# Designing a minibinder against a Picrophilus oshimae protein

The target is the Rho termination factor N-terminal domain-containing protein of Picrophilus oshimae, or possibly one domain of it.

Target sequence: MSDKKAREMVNILRYLARKIEENPELCDIIKINISYQGHEKDINVFKMYSENRMDELYGMDLESLKYIMKKYNIRSTRGMDKNDMINAIKSSIEKKYKKGSSFMR

Starting binder, 92 residues: SNKYRVVILVKGENIDEAVFEVVLMLAALISLLASRITGRPPEVRYRVSDDGTVTATVTLDNVTDEEARRIERFVRAILRLMEARVAERERQ

Backbone model:
């Protein structure tokens, strides 16, 4: 690691430590989640929705987004870019989630 | 599969200056770390929602098993350090 990059990382760490000491509630408010694509693990978009993690879709590649759309029976049309696919997934999952929970309010 | 796309989500609710700055700085730290481990820059995207949520997404393609383990270990170490600093301050 170059001295310049190491110094930059140390400076960022010191800044973060100071801010957290000044505002301890940040550790409860700020969440970090790490996920992987290309594993053969099941992707559960309903769980992502219920856990408020739908923004993870923006980090997924086209192949993963197409897989989700096929898995959840969401129509994919030619010319859709990543944003189009993400919007279709979010809209469809929100509708299906609300329909599945609409018995009560 | 020996290759991954790694997605790291940093999210802060009830956005104010401190939440915004810490989310950005955590994303910057994770980006520097991921770049060092893989030798290439990640994609970083930011989103601010109407409900007062800020999100940063750090994304890398073609990450090997070893690289993914190193990245995850570092991210979890950051989380443990943050928790340890809070616990230490509350004891005083």
């Amino acid at each position: 690691m170059s001295d310049k990059k190491a110094r930059e990382m140390v400076n960022i760490l010191r800044y973060l430590a100071r801010k957290i000491e000044e505002n301890p509630e940040l550790c409860d408010i700020i969440k970090i989640n790490i996920s992987y694509q290309g594993h053969e693990k099941d992707i559960n978009v309903f769980k992502m929705y219920s856990e408020n993690r739908m923004d993870e879709l923006y980090g997924m590649d086209l192949e993963s987004l197409k897989y989700i759309m096929k898995k959840y029976n969401i129509r994919s049309t030619r010319g859709m870019d990543k944003n189009d696919m993400i919007n279709a997934i979010k809209s469809s999952i929100e509708k299906k989630y609300k329909k599945g929970s609409s018995f009560m309010r | 599969s020996n290759k991954y796309r790694v997605v790291i989500l940093v999210k802060g609710e009830n956005i104010d200056e401190a939440v915004f700055e810490v989310v950005l700085m955590l994303a910057a730290l994770i980006s520097l770390l991921a770049s060092r481990i893989t030798g290439r820059p990640p994609e970083v995207r930011y989103r601010v929602s109407d409900d007062g949520t800020v999100t940063a997404t750090v994304t890398l393609d073609n990450v090997t098993d070893e690289e993914a383990r190193r990245i995850e270990r570092f991210v979890r170490a950051i989380l443990r350090l943050m928790e340890a600093r809070v616990a230490e301050r509350e004891r005083q």

The site combines a strand with a helical face. The binder's first strand pairs with target Lys31 to Gln37, while its two helices cover hydrophobic target residues, including Met9, Leu16, Ile20, Ile32 and Ile34.

All structures and outcomes here come from computational prediction, with no laboratory measurement behind them. Each trial makes substitutions in the current lead, the best binder so far.

## 1. Leu29Glu and Glu72Asp

With Leu29Glu and Glu72Asp, predicted affinity falls. In the starting binder, Leu29 of the first helix rests on target Met9, Ile12 and Leu13, while Glu72 of the second hydrogen-bonds to target Tyr36. Burying a charge or shortening that reach could be costly, but the variant cannot be placed reliably, so its contacts are unknown.

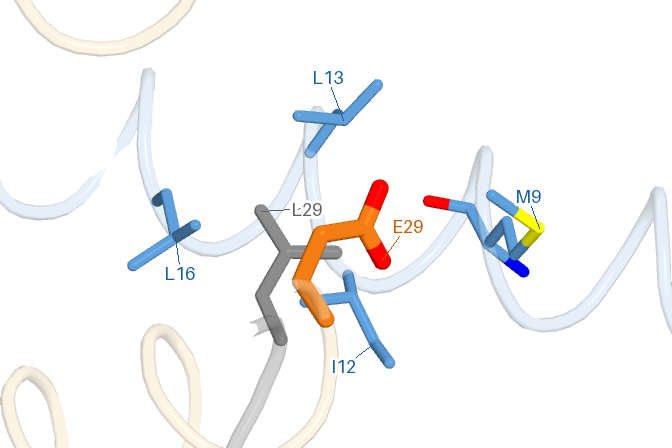
Leu29Glu beside target Met9, Ile12 and Leu13, with the old side chain gray, the new one orange and target residues blue. Here and below, any dashes link polar atoms that lie close in one sampled model; the text counts only contacts that most of the models share.

## 2. Arg5Leu, Glu13Gln, Met25Leu and Glu72Arg

The variant carrying Arg5Leu, Glu13Gln, Met25Leu and Glu72Arg is predicted to bind worse. It replaces side chains that hydrogen-bond to the target, Arg5 to the Gly59 backbone and Glu72 to Tyr36. Again no trustworthy complex emerges, leaving the cause open.

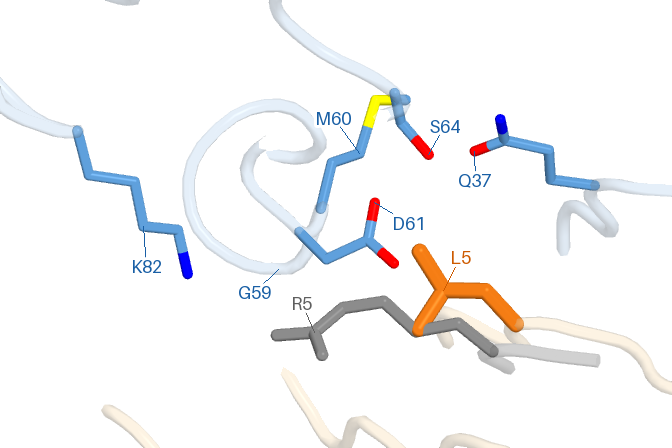
Arg5Leu with target Gln37, Gly59, Met60 and Asp61.

## 3. Leu9Ile and Val63Pro

Leu9Ile and Val63Pro raise predicted affinity, and this variant becomes the current lead. Binder position 9 keeps its backbone hydrogen bond to target Asn33 but leaves target Glu56. Loop position 63 has no lasting contact before or after. The contacts offer little explanation, though isoleucine may favor the strand and proline may stiffen the loop.

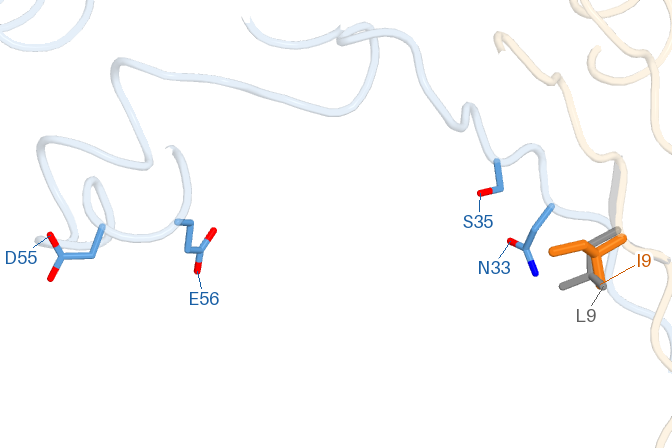
Leu9Ile near target Asn33 and Glu56.

## 4. Arg5Ala and Arg36Val

The predicted effect of Arg5Ala with Arg36Val is positive, and both are kept. Binder Ala5 retains the backbone bond to target Gln37, which needs no long side chain. Where Arg36 only grazed target Ser2, Val36 settles against target Lys5 and Met9, plausibly extending the first helix's nonpolar face.

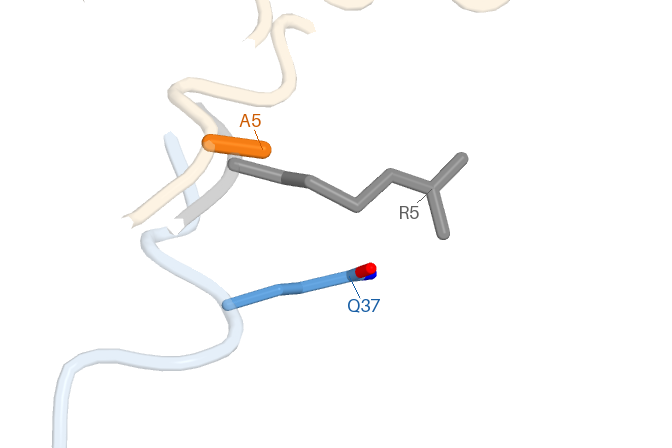
Arg5Ala opposite target Gln37.

## 5. Tyr4Phe, Gly12Leu, Met25Pro and Leu32Phe

Together, Tyr4Phe, Gly12Leu, Met25Pro and Leu32Phe lower predicted affinity. The binder shifts, its Ala5 pairing with target Ser35 instead of Gln37. Position 25 loses target Ile12, and position 32 loses target Glu8. Proline within a helix is a reasonable suspect, since it lacks a backbone hydrogen-bond donor.

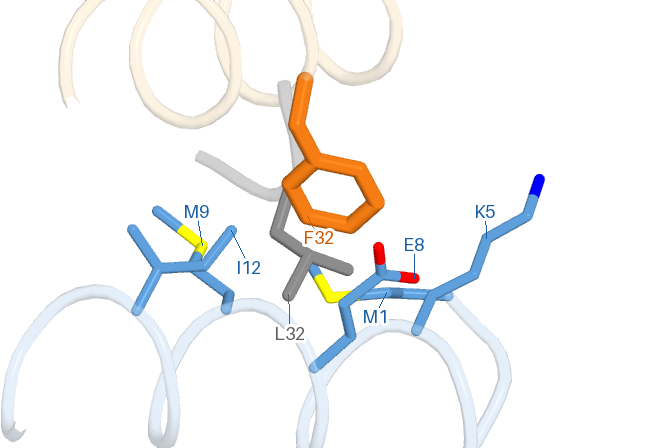
Leu32Phe beside target Lys5, Glu8 and Met9.

## 6. Ile9Leu and Glu21Gln

Ile9Leu and Glu21Gln leave predicted affinity about level, so neither is kept. The backbone bond to target Asn33 persists. Binder position 21 trades a salt bridge with target Lys19 and a hydrogen bond to target Tyr15 for simple contact with that tyrosine, suggesting these polar links add little.

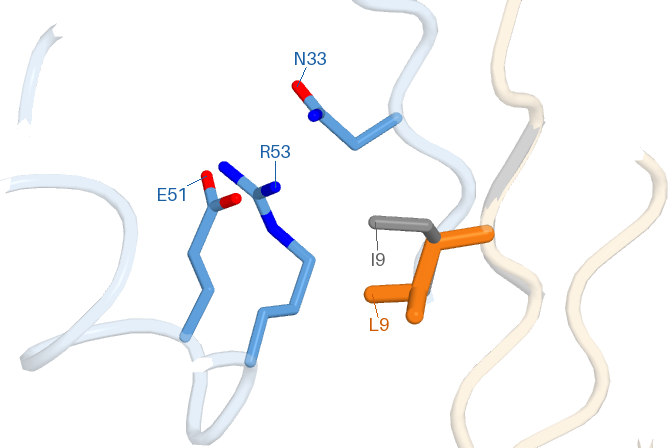
Ile9Leu near target Asn33, Glu51 and Arg53, with the old binder overlaid on the new pose.

## 7. Leu26Met and Met82His

Predicted affinity falls sharply with Leu26Met and Met82His. Binder Met26 keeps target Leu16 and adds Ile30, while His82 hydrogen-bonds to the backbone of target Cys27 and Ile30, residues that Met82 lay against. New bonds may not repay the cost of stripping water from a polar ring, although either substitution could be responsible.

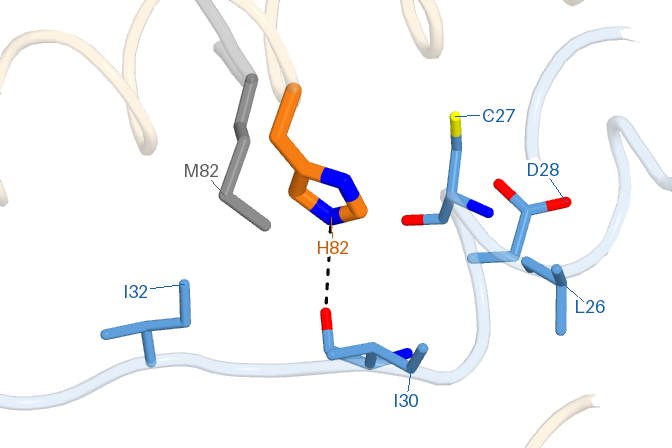
Met82His near target Cys27 and Ile30.

## 8. Ser1Lys and Glu13Asp

Ser1Lys and Glu13Asp have a negative predicted effect. Both lie in binder loops: Lys1 now brushes target Gln37 and Gly38, and position 13 loses its faint contact with target Ile29. Packing on target Leu26 and Ile30 also thins elsewhere, for no obvious local reason.

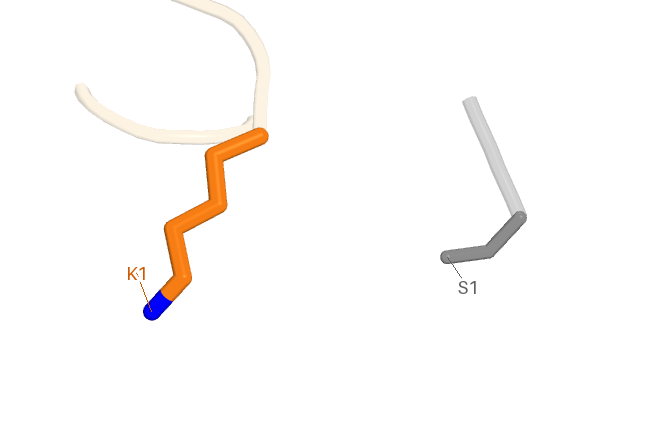
Ser1Lys, with the old binder overlaid on the new pose and no target residue close enough to draw.

## 9. Ile9Tyr, Leu29Phe, Leu33Met and Leu79Lys

Combining Ile9Tyr, Leu29Phe, Leu33Met and Leu79Lys makes little difference to predicted affinity, and the current lead stays. Binder Phe29 covers target Met9, Ile12 and Leu13 as leucine did, so this patch seems to tolerate a larger hydrophobe. New hydrogen bonds, from Tyr9 to target Gln37 and from Lys79 to the target Ile32 backbone, come with no net gain.

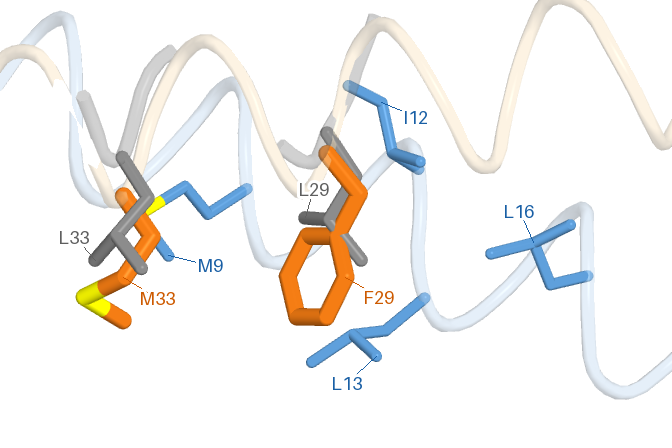
Leu29Phe and Leu33Met with target Met9, Ile12 and Leu13.

## 10. Tyr4Phe and Leu81Phe

With Tyr4Phe and Leu81Phe, the design is predicted to bind better and becomes the current lead. Binder position 4 moves from target Tyr36 and His39 to Ile34 and Tyr36. Phe81 reaches target Leu13 and Ala17, whereas Leu81 had no stable partner.

The strand pairing slides by two residues: binder Ala5 now bonds to target Ser35, and Val7 to target Asn33. Trial 5 shares Tyr4Phe and a similar slide, so this substitution may promote the new register without guaranteeing a benefit.

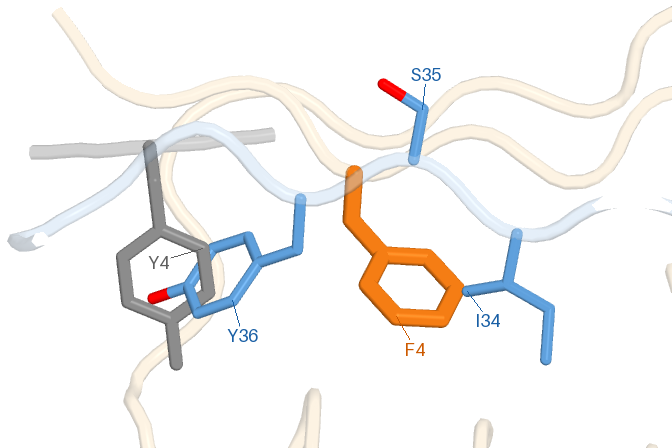
Tyr4Phe beside target Ile34 and Tyr36, with the old binder overlaid on the new pose.

## 11. Val22Trp, Arg47Tyr, Thr64Met and Met82Leu

Predicted affinity holds steady under Val22Trp, Arg47Tyr, Thr64Met and Met82Leu, and none is retained. Binder Trp22 adds target Leu16, Ile20 and Leu26 to valine's partners, while position 82 moves from target Ile20 and Cys27 to Leu13, Leu16 and Ala17. Losses elsewhere, including binder Leu26 on target Ile30, may offset the broader coverage.

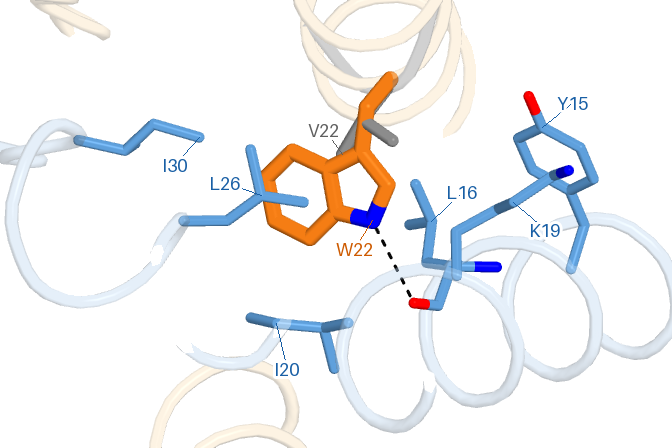
Val22Trp among target Leu16, Lys19, Ile20 and Ile30, with the old binder overlaid on the new pose.

## 12. Val7Ala and Ser35Glu

The predicted effect of Val7Ala and Ser35Glu is roughly neutral, leaving the current lead in place. Binder Ala7 preserves the backbone bond to target Asn33. Glu35 replaces a hydrogen bond to target Lys5 with a salt bridge, perhaps an even exchange.

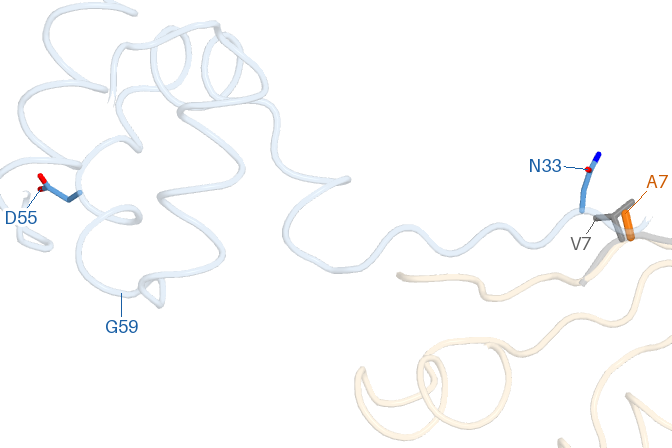
Val7Ala near target Asn33, Asp55 and Gly59.

## 13. Asn2Ser, Val7Ala, Met25Gln and Arg85Val

Predicted affinity rises with Asn2Ser, Val7Ala, Met25Gln and Arg85Val, and all are carried forward. Binder Ser2 and Asp65 gain contact with target Tyr36. Val85 covers target Ala17, Ile20 and Glu21 without arginine's salt bridge, while position 25 keeps target Tyr15 but loses Ile12. Closer packing around target Tyr36 may help, but no substitution is tested alone.

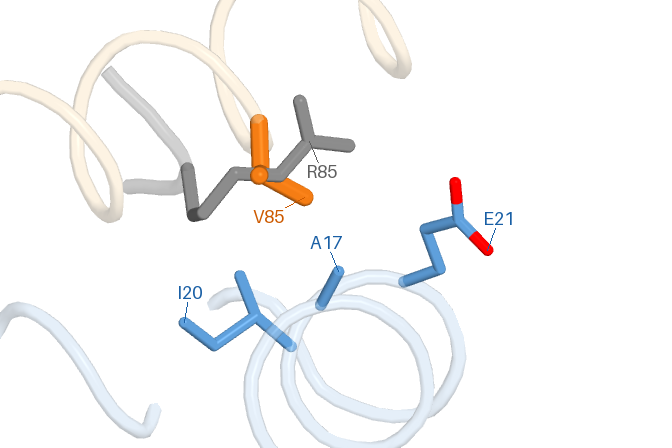
Arg85Val against target Ala17, Ile20 and Glu21.

## 14. Ala5Met, Leu26Glu, Val75Ser and Glu83Asp

Ala5Met, Leu26Glu, Val75Ser and Glu83Asp give a design predicted to bind worse. Binder position 26 keeps target Leu16 but loses Ile30, and Ser75 only skims target Ile34, where valine packed. Polar groups probably suit these hydrophobic surfaces poorly. Contacts at binder positions 5 and 83 are unchanged.

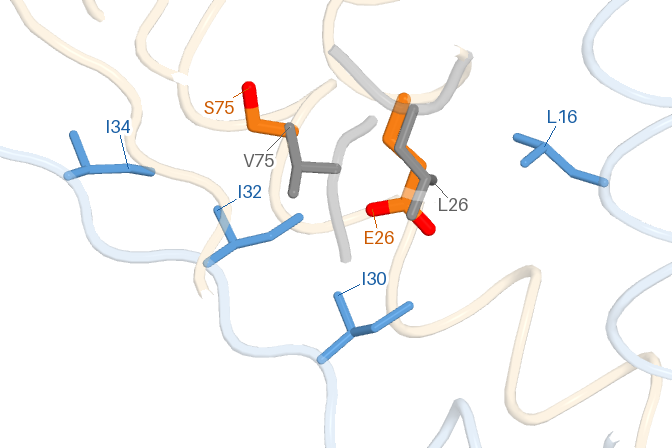
Leu26Glu and Val75Ser with target Leu16, Ile30, Ile32 and Ile34.

## 15. Val75Tyr and Arg76Met

For Val75Tyr with Arg76Met, the predicted effect is negative. Binder Tyr75 keeps target Ile34 and bonds to the target Ile32 backbone. However, position 76 leaves target Ile34, and binder Ser2 and Asp65 lose target Tyr36. The bulky ring may disturb nearby packing.

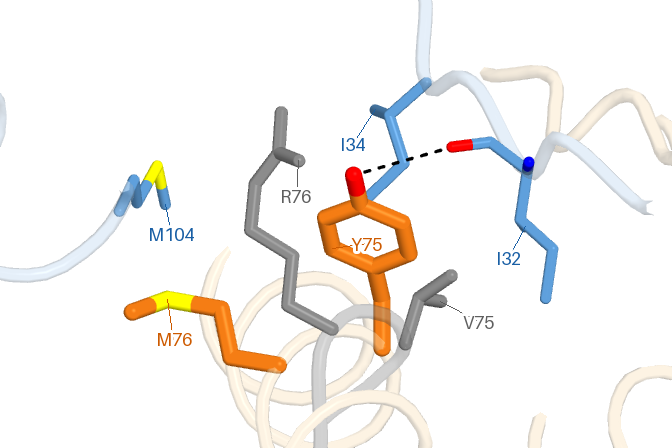
Val75Tyr and Arg76Met near target Ile32 and Ile34.

## 16. Lys3Val, Ser35Ala, Leu79Met and Phe81Lys

After Lys3Val, Ser35Ala, Leu79Met and Phe81Lys, predicted affinity is essentially unchanged, and the current lead stands. Binder Val3 keeps the backbone bond to target Gln37. Position 81 gives up target Leu13 and Ala17, while Met79 adds target Ile34. Either the gains compensate, or Phe81 matters less than its contacts suggest.

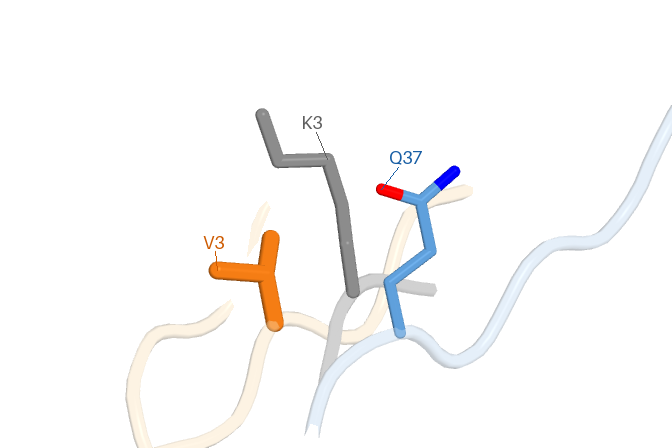
Lys3Val opposite target Gln37.

## What this target wants from a binder

The best design comes from trial 13 and is predicted to bind far better than the start. It carries Asn2Ser, Tyr4Phe, Arg5Ala, Val7Ala, Leu9Ile, Met25Gln, Arg36Val, Val63Pro, Leu81Phe and Arg85Val.

Final sequence: SSKFAVAIIVKGENIDEAVFEVVLQLAALISLLASVITGRPPEVRYRVSDDGTVTATVTLDNPTDEEARRIERFVRAILRFMEAVVAERERQ

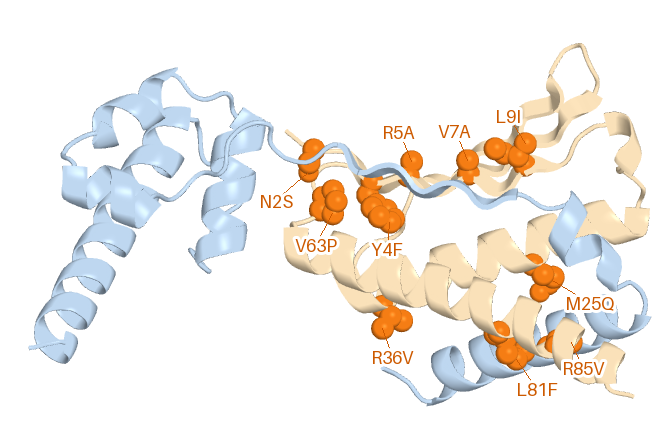
The final complex, with the target pale blue, the binder pale orange and side chains that differ from the start as orange spheres.

The predictions favor a paired strand, with binder positions 3, 5, 7 and 9 bonding through the backbone to target Gln37, Ser35, Asn33 and Lys31. Alanine suffices at 5 and 7. The alternating binder hydrophobes Phe4, Val6, Ile8 and Val10 cover target Tyr36, Ile34, Ile32 and Ile30.

They also favor largely nonpolar helical faces. Binder Leu26, Leu29, Leu32 and Val36 follow the target helix from Leu16 to Lys5. Binder Val75 and Leu79 meet target Ile34 and Ile32, while Phe81, Met82 and Val85 cover target Leu13, Ala17, Ile20 and Cys27.

Because substitutions come in groups, the cautions are tentative. The predictions disfavor glutamate at binder positions 26 and 29, proline at 25, serine or tyrosine at 75, and especially Met26 combined with His82. Extra hydrogen bonds and salt bridges bring no dependable predicted gain, so preserving strand pairing and hydrophobic fit comes first.